# Shaping a minibinder for methylmalonyl-CoA epimerase

The starting design is a helical, 91-residue minibinder that rests mainly through its third and fourth helices on the target, methylmalonyl-CoA epimerase (MCEE).

Target sequence: MKLHHIGIAVKNIQNSLGDLTQFLSFESTTIPALVTSQKVNVCFLKTNDVYIELIEPAVENSPVSDFVKGGGGFHHLCFEVDDVNAKVSEFRNKGGIIVSPPELTIGWEKLGFENRLASFVYFDNLPVKLIEFISKK

Starting binder: SKEEVKEKIKEKLKKIMRELKKKAKEAGDKGAEDLSSDEEIDEFAEEADPWTLLKLAFQVVYLLNKVDKEGAKKFVKELKKLSDALVELDQ

Structure prediction before any mutation:
């Protein structure tokens, strides 16, 4: 499996993008786009082989709203896998807890990306509790 | 019916959310004071599917884990049961 992005939850993408780009250089940045199934706006910042994904609540009752109100910051790691359904089932059997079932990333096409099948799994025994698995292109 | 099971799961999630927020506030978690009120949870739950409520609950568990890891374990076990129930229901 390949690390695709590091997810960072923020109050406002434009403010955080401004702050980050004052000190860091990225190969590219996207415009923000709504990922409907996740109820977040996302922005990708490309660094060589890995992205930073900035996420903000798209609506007040977004699933990430309380996390952001609690300070936000580092939220999840995302890995590309050959078969999202199989991988999620494997980790559920190993004690992972499905938080978001496999769903298409509708909205990524506005960023110039192909939509991926994506799922979030919670791992209570890991230092990074939330892991996303996405399909390959 | 599947709809009756979904409503039972939503009610359990709402109760867990209230307990989670209370526990996070007692632990003195930074930002916990800004968490959703019980009324906001009730309004949100009327329109949300159970997976959206589960996602929200795990965000508060994530916060609680930073300050009270042992207190969070109880909620993780309860939420796992609800996640498993939702997986079976979707099949």
């Amino acid at each position: 499996m390949k690390l695709h992005h590091i997810g960072i939850a923020v109050k406002n993408i434009q403010n955080s993008l401004g702050d980050l780009t004052q000190f860091l250089s990225f190969e590219s940045t996207t415009i923000p786009a709504l990922v409907t199934s996740q109820k977040v706006n996302v922005c990708f910042l490309k660094t060589n082989d890995v992205y930073i994904e900035l996420i903000e609540p798209a609506v007040e009752n977004s699933p990430v709203s309380d996390f952001v109100k609690g300070g936000g910051g580092f939220h999840h790691l995302c890995f590309e896998v050959d078969d999202v359904n199989a991988k999620v089932s494997e980790f559920r059997n190993k004690g992972g807890i499905i938080v978001s079932p496999p769903e298409l990333t509708i909205g990524w096409e506005k960023l110039g990306f192909e939509n991926r099948l994506a799922s979030f799994v919670y791992f209570d025994n890991l230092p990074v509790k939330l892991i996303e698995f996405i399909s390959k292109k | 019916s599947k709809e009756e099971v979904k409503e039972k799961i939503k009610e359990k999630l709402k109760k867990i959310m209230r307990e989670l927020k209370k526990k996070a506030k007692e632990a003195g978690d930074k930002g916990a004071e800004d968490l959703s009120s019980d009324e906001e949870i009730d309004e949100f739950a009327e329109e949300a599917d159970p997976w959206t409520l589960l996602k929200l609950a795990f965000q508060v568990v994530y916060l609680l884990n930073k300050v009270d890891k042992e207190g969070a374990k109880k909620f993780v076990k309860e939420l796992k049961k609800l996640s498993d129930a939702l997986v079976e229901l979707d099949q």

Binder helix 3 reaches from target P63, D66 and F67 across to the strands bearing H75, I97, I98, V99 and Y122. Helix 4 lies beside it, forming salt bridges with target R92.

All structures and binding outcomes here are computed, not measured. Each variant is built from and compared with the reference, the best design so far, and its edits carry forward only if it replaces that reference.

## Variant 1

Does the W51L+E88W variant bind the target more tightly than the starting design?

Prediction: No, far less tightly.

In helix 3, W51 covers target I98, V99 and P101, whereas the smaller leucine reaches only P101. In helix 4, E88W gives up a salt bridge to target R92 and finds no lasting partner. Either loss could matter.

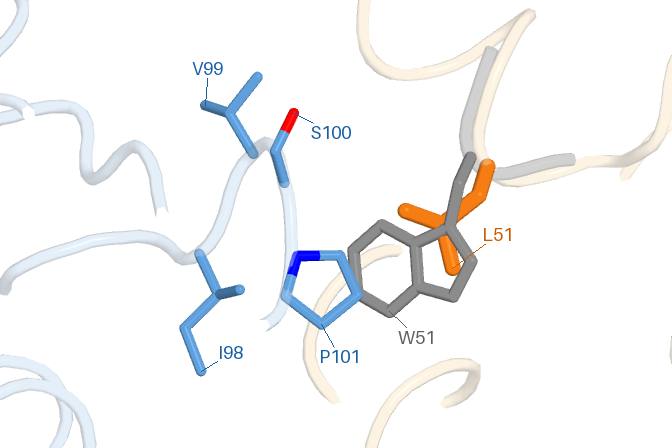
W51L, with the old side chain gray, the new one orange, and target I98, V99, S100 and P101 blue. Throughout, dashed lines are the polar contacts of just the one model drawn; the text follows the consensus of the predictions, so the two can differ.

## Variant 2

If the binder carried S36A+Q59I, would its binding get stronger?

Prediction: No, it would weaken instead.

In helix 3, Q59 hydrogen-bonds to target H75. Isoleucine rests against target P63 and F67 but cannot make that bond, a plausible cost. Binder loop position 36 only grazes the target in either form.

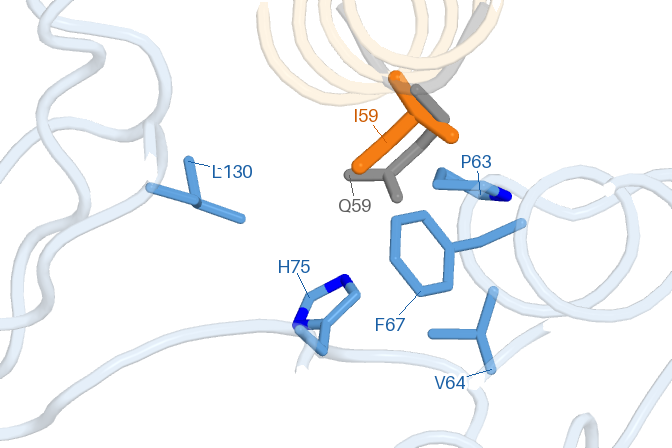
Q59I beside target P63, F67 and H75.

## Variant 3

Following W51I+Y62S, how does the binder compare with the reference?

Prediction: It binds far worse.

Helix 3 loses two aromatic rings: W51 from target I98, V99 and P101, and Y62 from target F67 and K129. The smaller replacements probably cover too little surface, but the binder cannot be placed reliably, so their contacts are unknown.

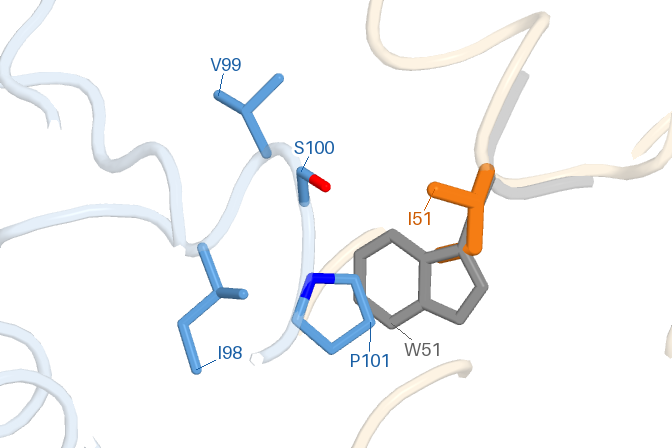
W51I beside target I98, V99 and P101.

## Variant 4

Does the D34S+L35F variant bind more tightly than the reference?

Prediction: No, about as tightly.

In the binder's loop, S34 replaces packing against target K69 with a backbone hydrogen bond, and F35 extends from target D66 to K69 as well. Binder Q59 meanwhile leaves target F67, so gains and losses may cancel.

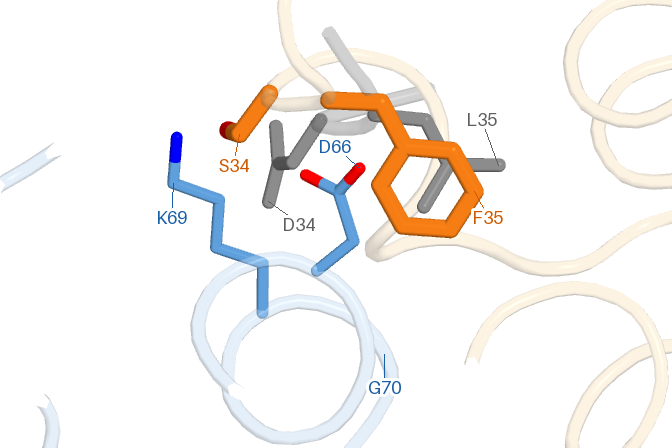
D34S+L35F beside target D66, K69 and G70.

## Variant 5

If the binder carried W51V+Q59W+K80S, would its binding get stronger?

Prediction: No, it would weaken greatly.

The edits shrink W51, put a bulky ring where Q59 bonds to target H75, and shorten K80, which lies on target I97. No dependable arrangement of the complex emerges, and the three effects cannot be separated.

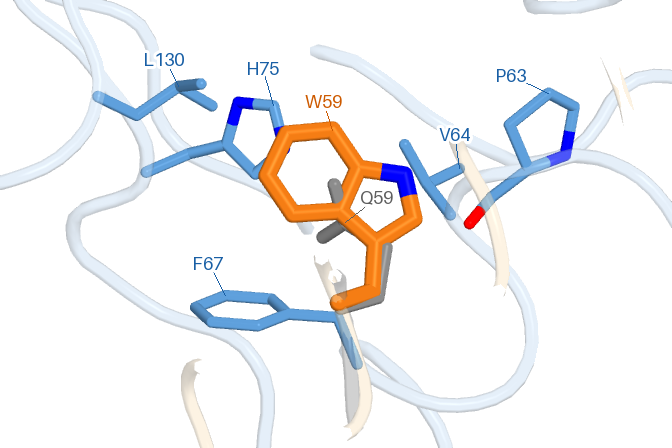
Q59W beside target P63, F67 and H75.

## Variant 6

Following S36E+W51V, how does the binder compare with the reference?

Prediction: It binds much worse.

Valine lacks the broad face that W51 presents to target I98, V99 and P101, while S36E puts an acid near target D66. Lost packing would fit the other W51 replacements, though the binder's placement is too uncertain to confirm this.

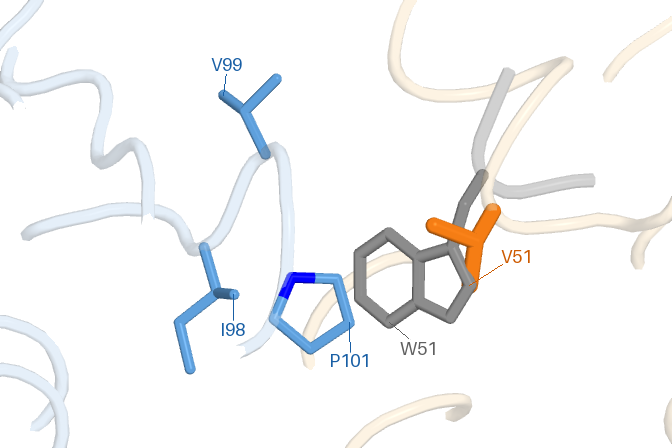
W51V beside target I98, V99 and P101.

## Variant 7

Does the L56H+Y62M variant bind more tightly than the reference?

Prediction: Yes, far more tightly.

Both edits sit in helix 3. H56 keeps leucine's contact with target P63 and adds packing and a hydrogen bond to D66. M62 stays on target F67 but exchanges K129 for H75 and L130, suggesting that a flexible nonpolar chain fits here better than a rigid ring. The pair shares the credit, and this variant becomes the reference.

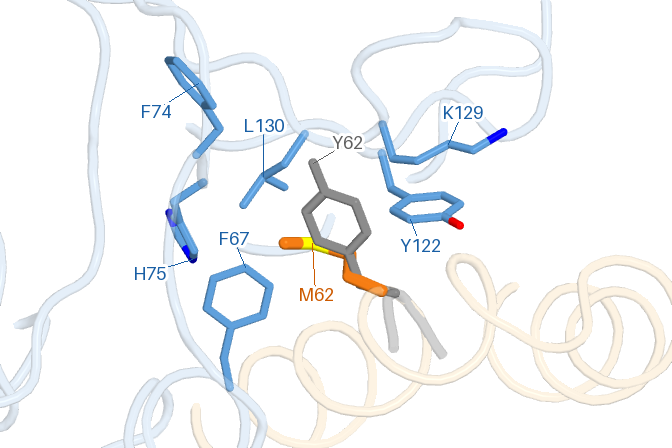
Y62M beside target F67, H75, K129 and L130.

## Variant 8

If the binder carried S36A+K55M+Q59D, would its binding get stronger?

Prediction: No, it would stay about the same.

In helix 3, K55M sacrifices a salt bridge to target E103 and a bond to the S37 backbone but gains nonpolar contact with F120, perhaps in compensation. D59 preserves the hydrogen bond to target H75. A36 holds target D66 through its backbone alone, without serine's additional bond.

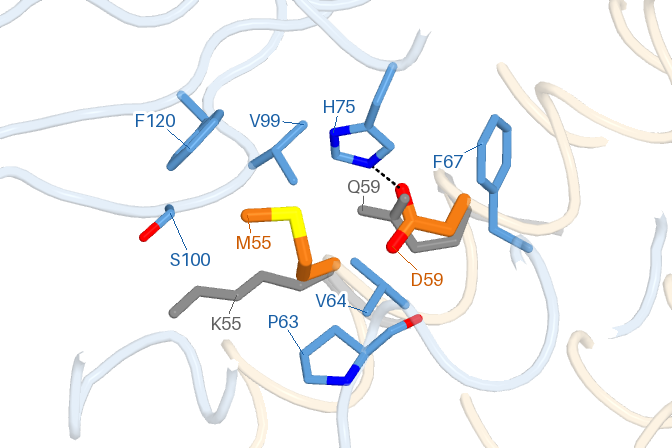
K55M+Q59D beside target P63, H75, V99 and F120.

## Variant 9

Following G31Y+K55Q, how does the binder compare with the reference?

Prediction: It binds comparably.

Q55 retains lysine's packing on target P63, V99 and S100, and a hydrogen bond to S100 replaces the links to S37 and E103. The positive charge thus seems dispensable. In the binder's loop, Y31 settles on target G70 without evident benefit.

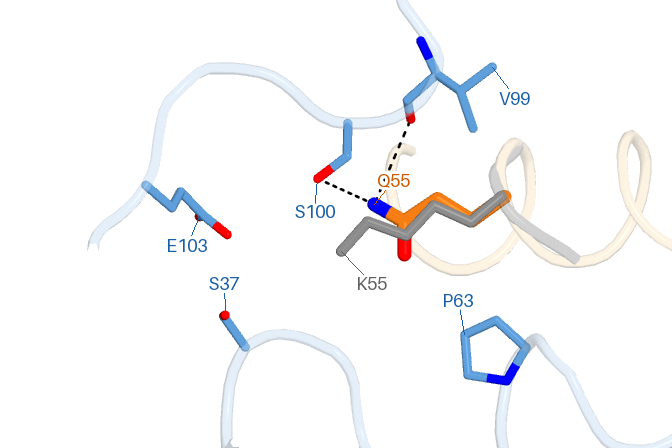
K55Q beside target S37, P63, S100 and E103.

## Variant 10

Does the D34S+L54F+K66A variant bind more tightly than the reference?

Prediction: No, far less tightly.

F54 adds helix 3 packing on target I97 and V99, and S34 bonds to the target K69 backbone. However, K66A removes a hydrogen bond to the target G72 backbone, and binder N65 loses its bond to target Y122. These contacts do not clearly explain so large a drop.

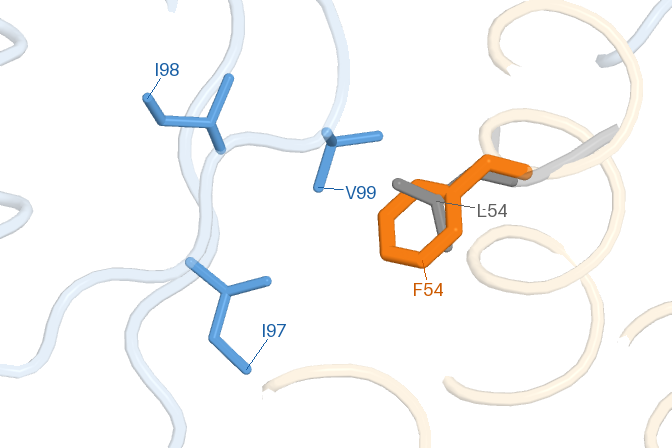
L54F beside target I97, I98 and V99.

## Variant 11

If the binder carried K55Y+M62V+L63H, would its binding get stronger?

Prediction: No, it would weaken instead.

The shorter V62 touches target F67 and Y122 but misses H75 and L130. Its neighbor H63 leaves target F67 and bonds to the G70 backbone, while Y55 trades lysine's polar links for target F120. Thinner nonpolar packing from binder positions 62 and 63 may be responsible.

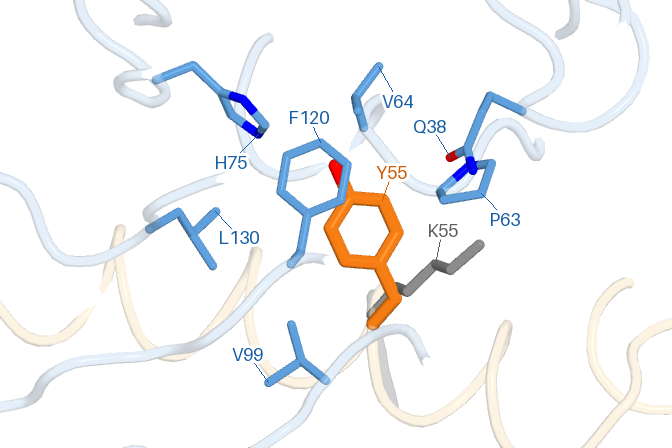
K55Y beside target P63, V99 and F120.

## Variant 12

Following F44I+T52E, how does the binder compare with the reference?

Prediction: It binds better.

Early in helix 3, T52 only brushes target K39. The longer, negatively charged glutamate lies against it and forms a salt bridge, a likely contributor. I44 keeps helix 2 on target N61, and binder H56 shifts its hydrogen bond from target D66 to the N61 backbone. Both edits join the reference.

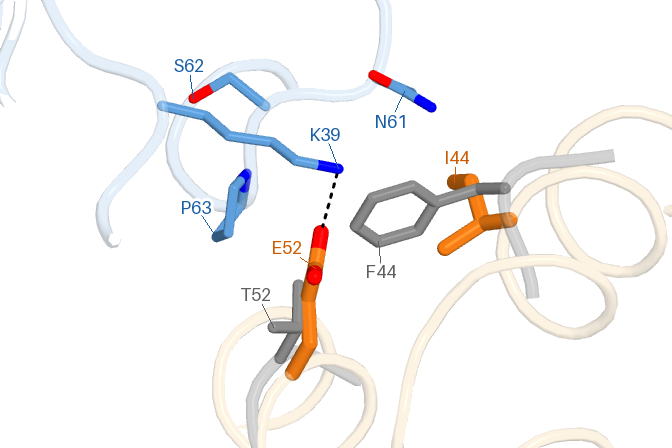
F44I+T52E beside target K39, N61 and P63.

## Variant 13

Does the K21Y+F58L+K66N variant bind more tightly than the reference?

Prediction: No, about as tightly.

In helix 3, L58 meets target I97, V99 and Y122 just as phenylalanine does, so a ring appears optional. K21Y removes a salt bridge from helix 1 to target D66, and K66N releases target F67 and G72. Losing the G72 bond is therefore unlikely to explain variant 10 alone.

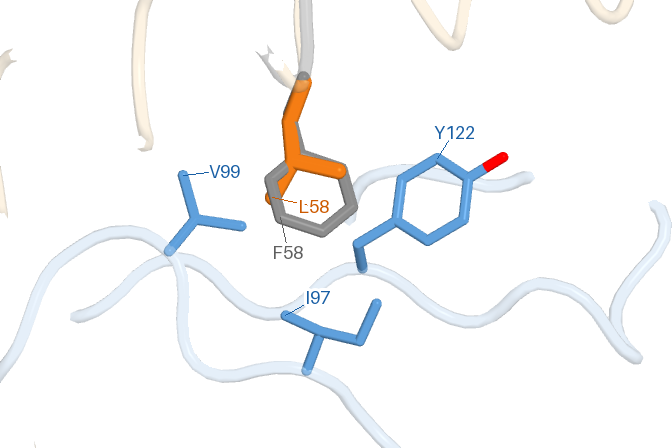
F58L beside target I97, V99 and Y122.

## Variant 14

If the binder carried V76S+K80L, would its binding get stronger?

Prediction: No, it would stay about the same.

In helix 4, S76 remains on target Y122 and turns valine's packing against D124 into a hydrogen bond. L80 keeps the contact with target I97, probably standing in for the nonpolar stem of lysine.

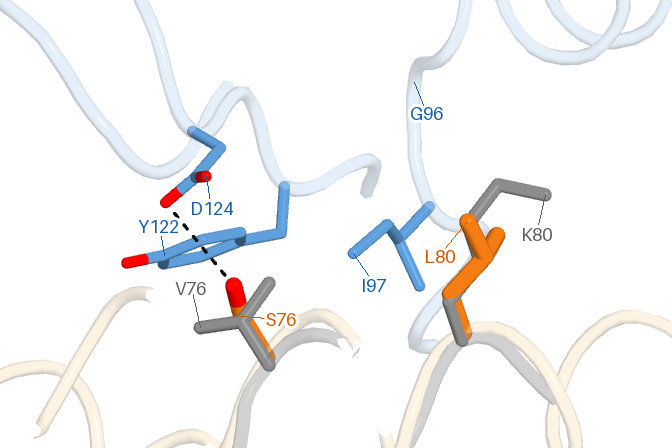
V76S+K80L beside target I97, Y122 and D124.

## Variant 15

Following D29L+K30D+Q59E, how does the binder compare with the reference?

Prediction: It binds better.

E59 keeps the hydrogen bond to target H75 and extends its packing beyond P63 and V64 to F67 and H75. Binder M62 also gains target H75 and Y122, although I44 and K55 shed some contacts. A carboxylate may suit the histidine better than an amide, but the loop residues L29 and D30, which merely skim the target, could also contribute. All three edits join the reference.

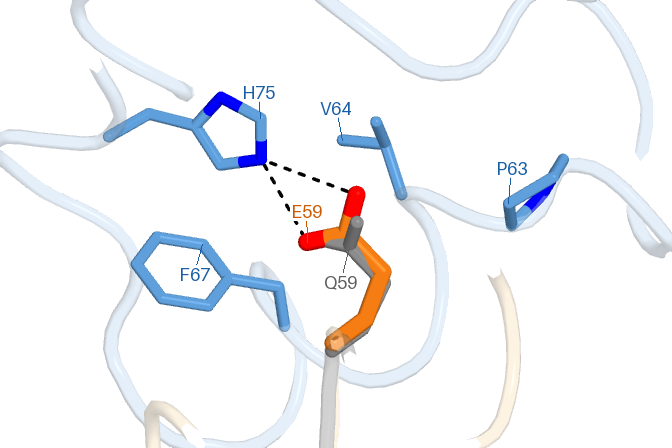
Q59E beside target P63, V64, F67 and H75.

## Variant 16

Does the W51R+K55M+M62K variant bind more tightly than the reference?

Prediction: No, less tightly.

R51 retains target P101 but lets go of I98 and V99. K62 bonds to the target H75 backbone, yet loses Y122 and brings a charge near nonpolar F67 and L130. Both changes could hurt, whereas M55 preserves lysine's packing.

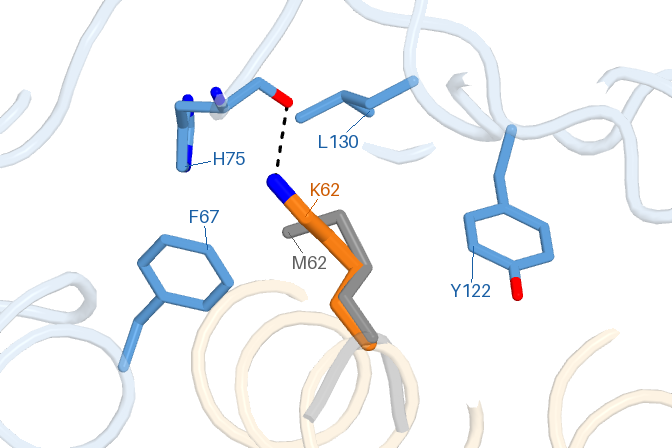
M62K beside target F67, H75, Y122 and L130.

## Variant 17

If the binder carried M62Q+K66Y, would its binding get stronger?

Prediction: No, it would weaken instead.

Q62 is close to methionine in length but polar, and it keeps target F67 and L130 while losing H75 and Y122. Y66 finds no stable partner. Because variant 13 tolerates losing the K66 contacts, M62Q is the likelier cause.

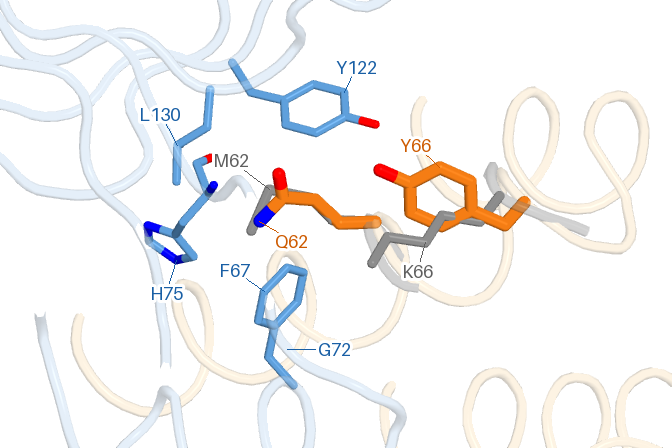
M62Q+K66Y beside target F67, G72, H75 and Y122.

## Variant 18

Following K55H+S83L, how does the binder compare with the reference?

Prediction: It binds far worse.

H55 keeps target P63 but loses V99. In helix 4, L83 cannot replace serine's hydrogen bond to the target I98 backbone. The unedited W51 also comes off target I98 and V99, suggesting that the hold along this strand loosens.

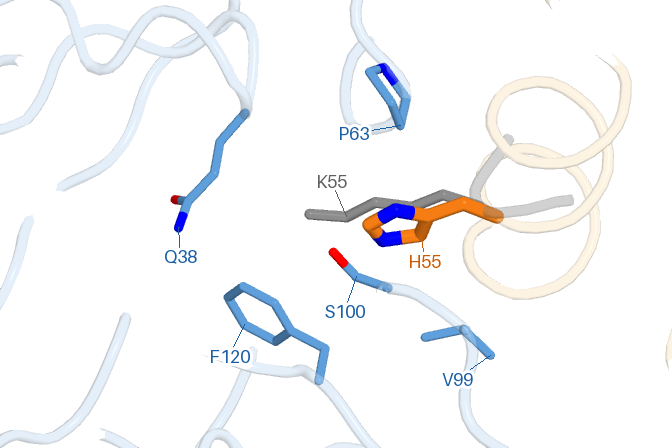
K55H beside target P63, V99 and S100.

## Variant 19

Does the D34N+N65R variant bind more tightly than the reference?

Prediction: No, about as tightly.

Late in helix 3, N65R exchanges a hydrogen bond to target Y122 for a salt bridge with D124 and a bond to its backbone. Repulsion from target K129 and lost contacts with target H75 and G72 may offset this. N34 stays against target K69.

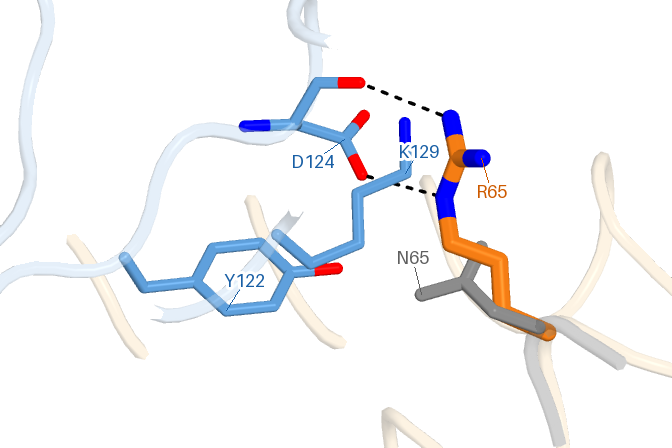
N65R beside target Y122, D124 and K129.

## The best design

Variant 15 ranks highest and is predicted to bind far better than the start, with a confidently modelled interface. It carries D29L+K30D+F44I+T52E+L56H+Q59E+Y62M.

Final binder: SKEEVKEKIKEKLKKIMRELKKKAKEAGLDGAEDLSSDEEIDEIAEEADPWELLKHAFEVVMLLNKVDKEGAKKFVKELKKLSDALVELDQ

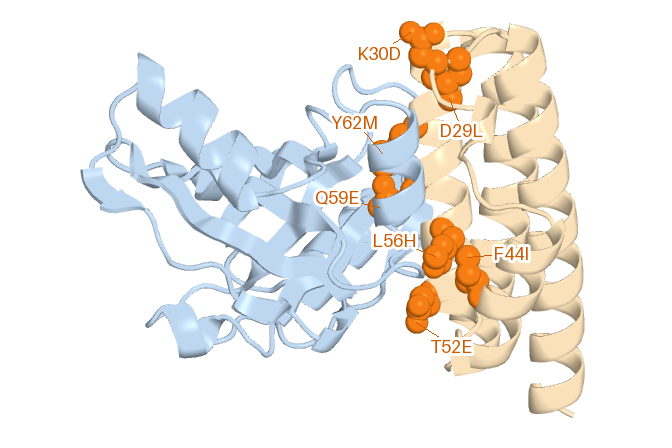
The final complex, with the target pale blue, the binder pale orange, and side chains that differ from the start as orange spheres.

## What this target wants from a binder

The predictions favor an interface carried by helix 3, although grouped edits make each position's role an inference. They favor tryptophan at binder position 51 to span target I98, V99 and P101, and flexible, nonpolar methionine at 62 among target F67, H75, Y122 and L130. Phenylalanine or leucine serves at 58.

Around this packing, they favor polar groups with a partner in reach: glutamate at binder position 52 for target K39, histidine at 56 for target N61 or D66, and a hydrogen-bonding residue at 59, preferably glutamate, for target H75. Serine at 83 ties helix 4 to the target I98 backbone. Binder position 55 accepts lysine, methionine or glutamine, each lying on target P63 and V99.

The predictions argue against replacing W51, putting short or polar side chains at 62, or putting hydrophobic ones at 59. Rings at 54 or 55 and leucine at 83 appear only in variants predicted to bind worse. Extra contacts at the rim are expected to add little, so the central packing and its neighboring hydrogen bonds come first.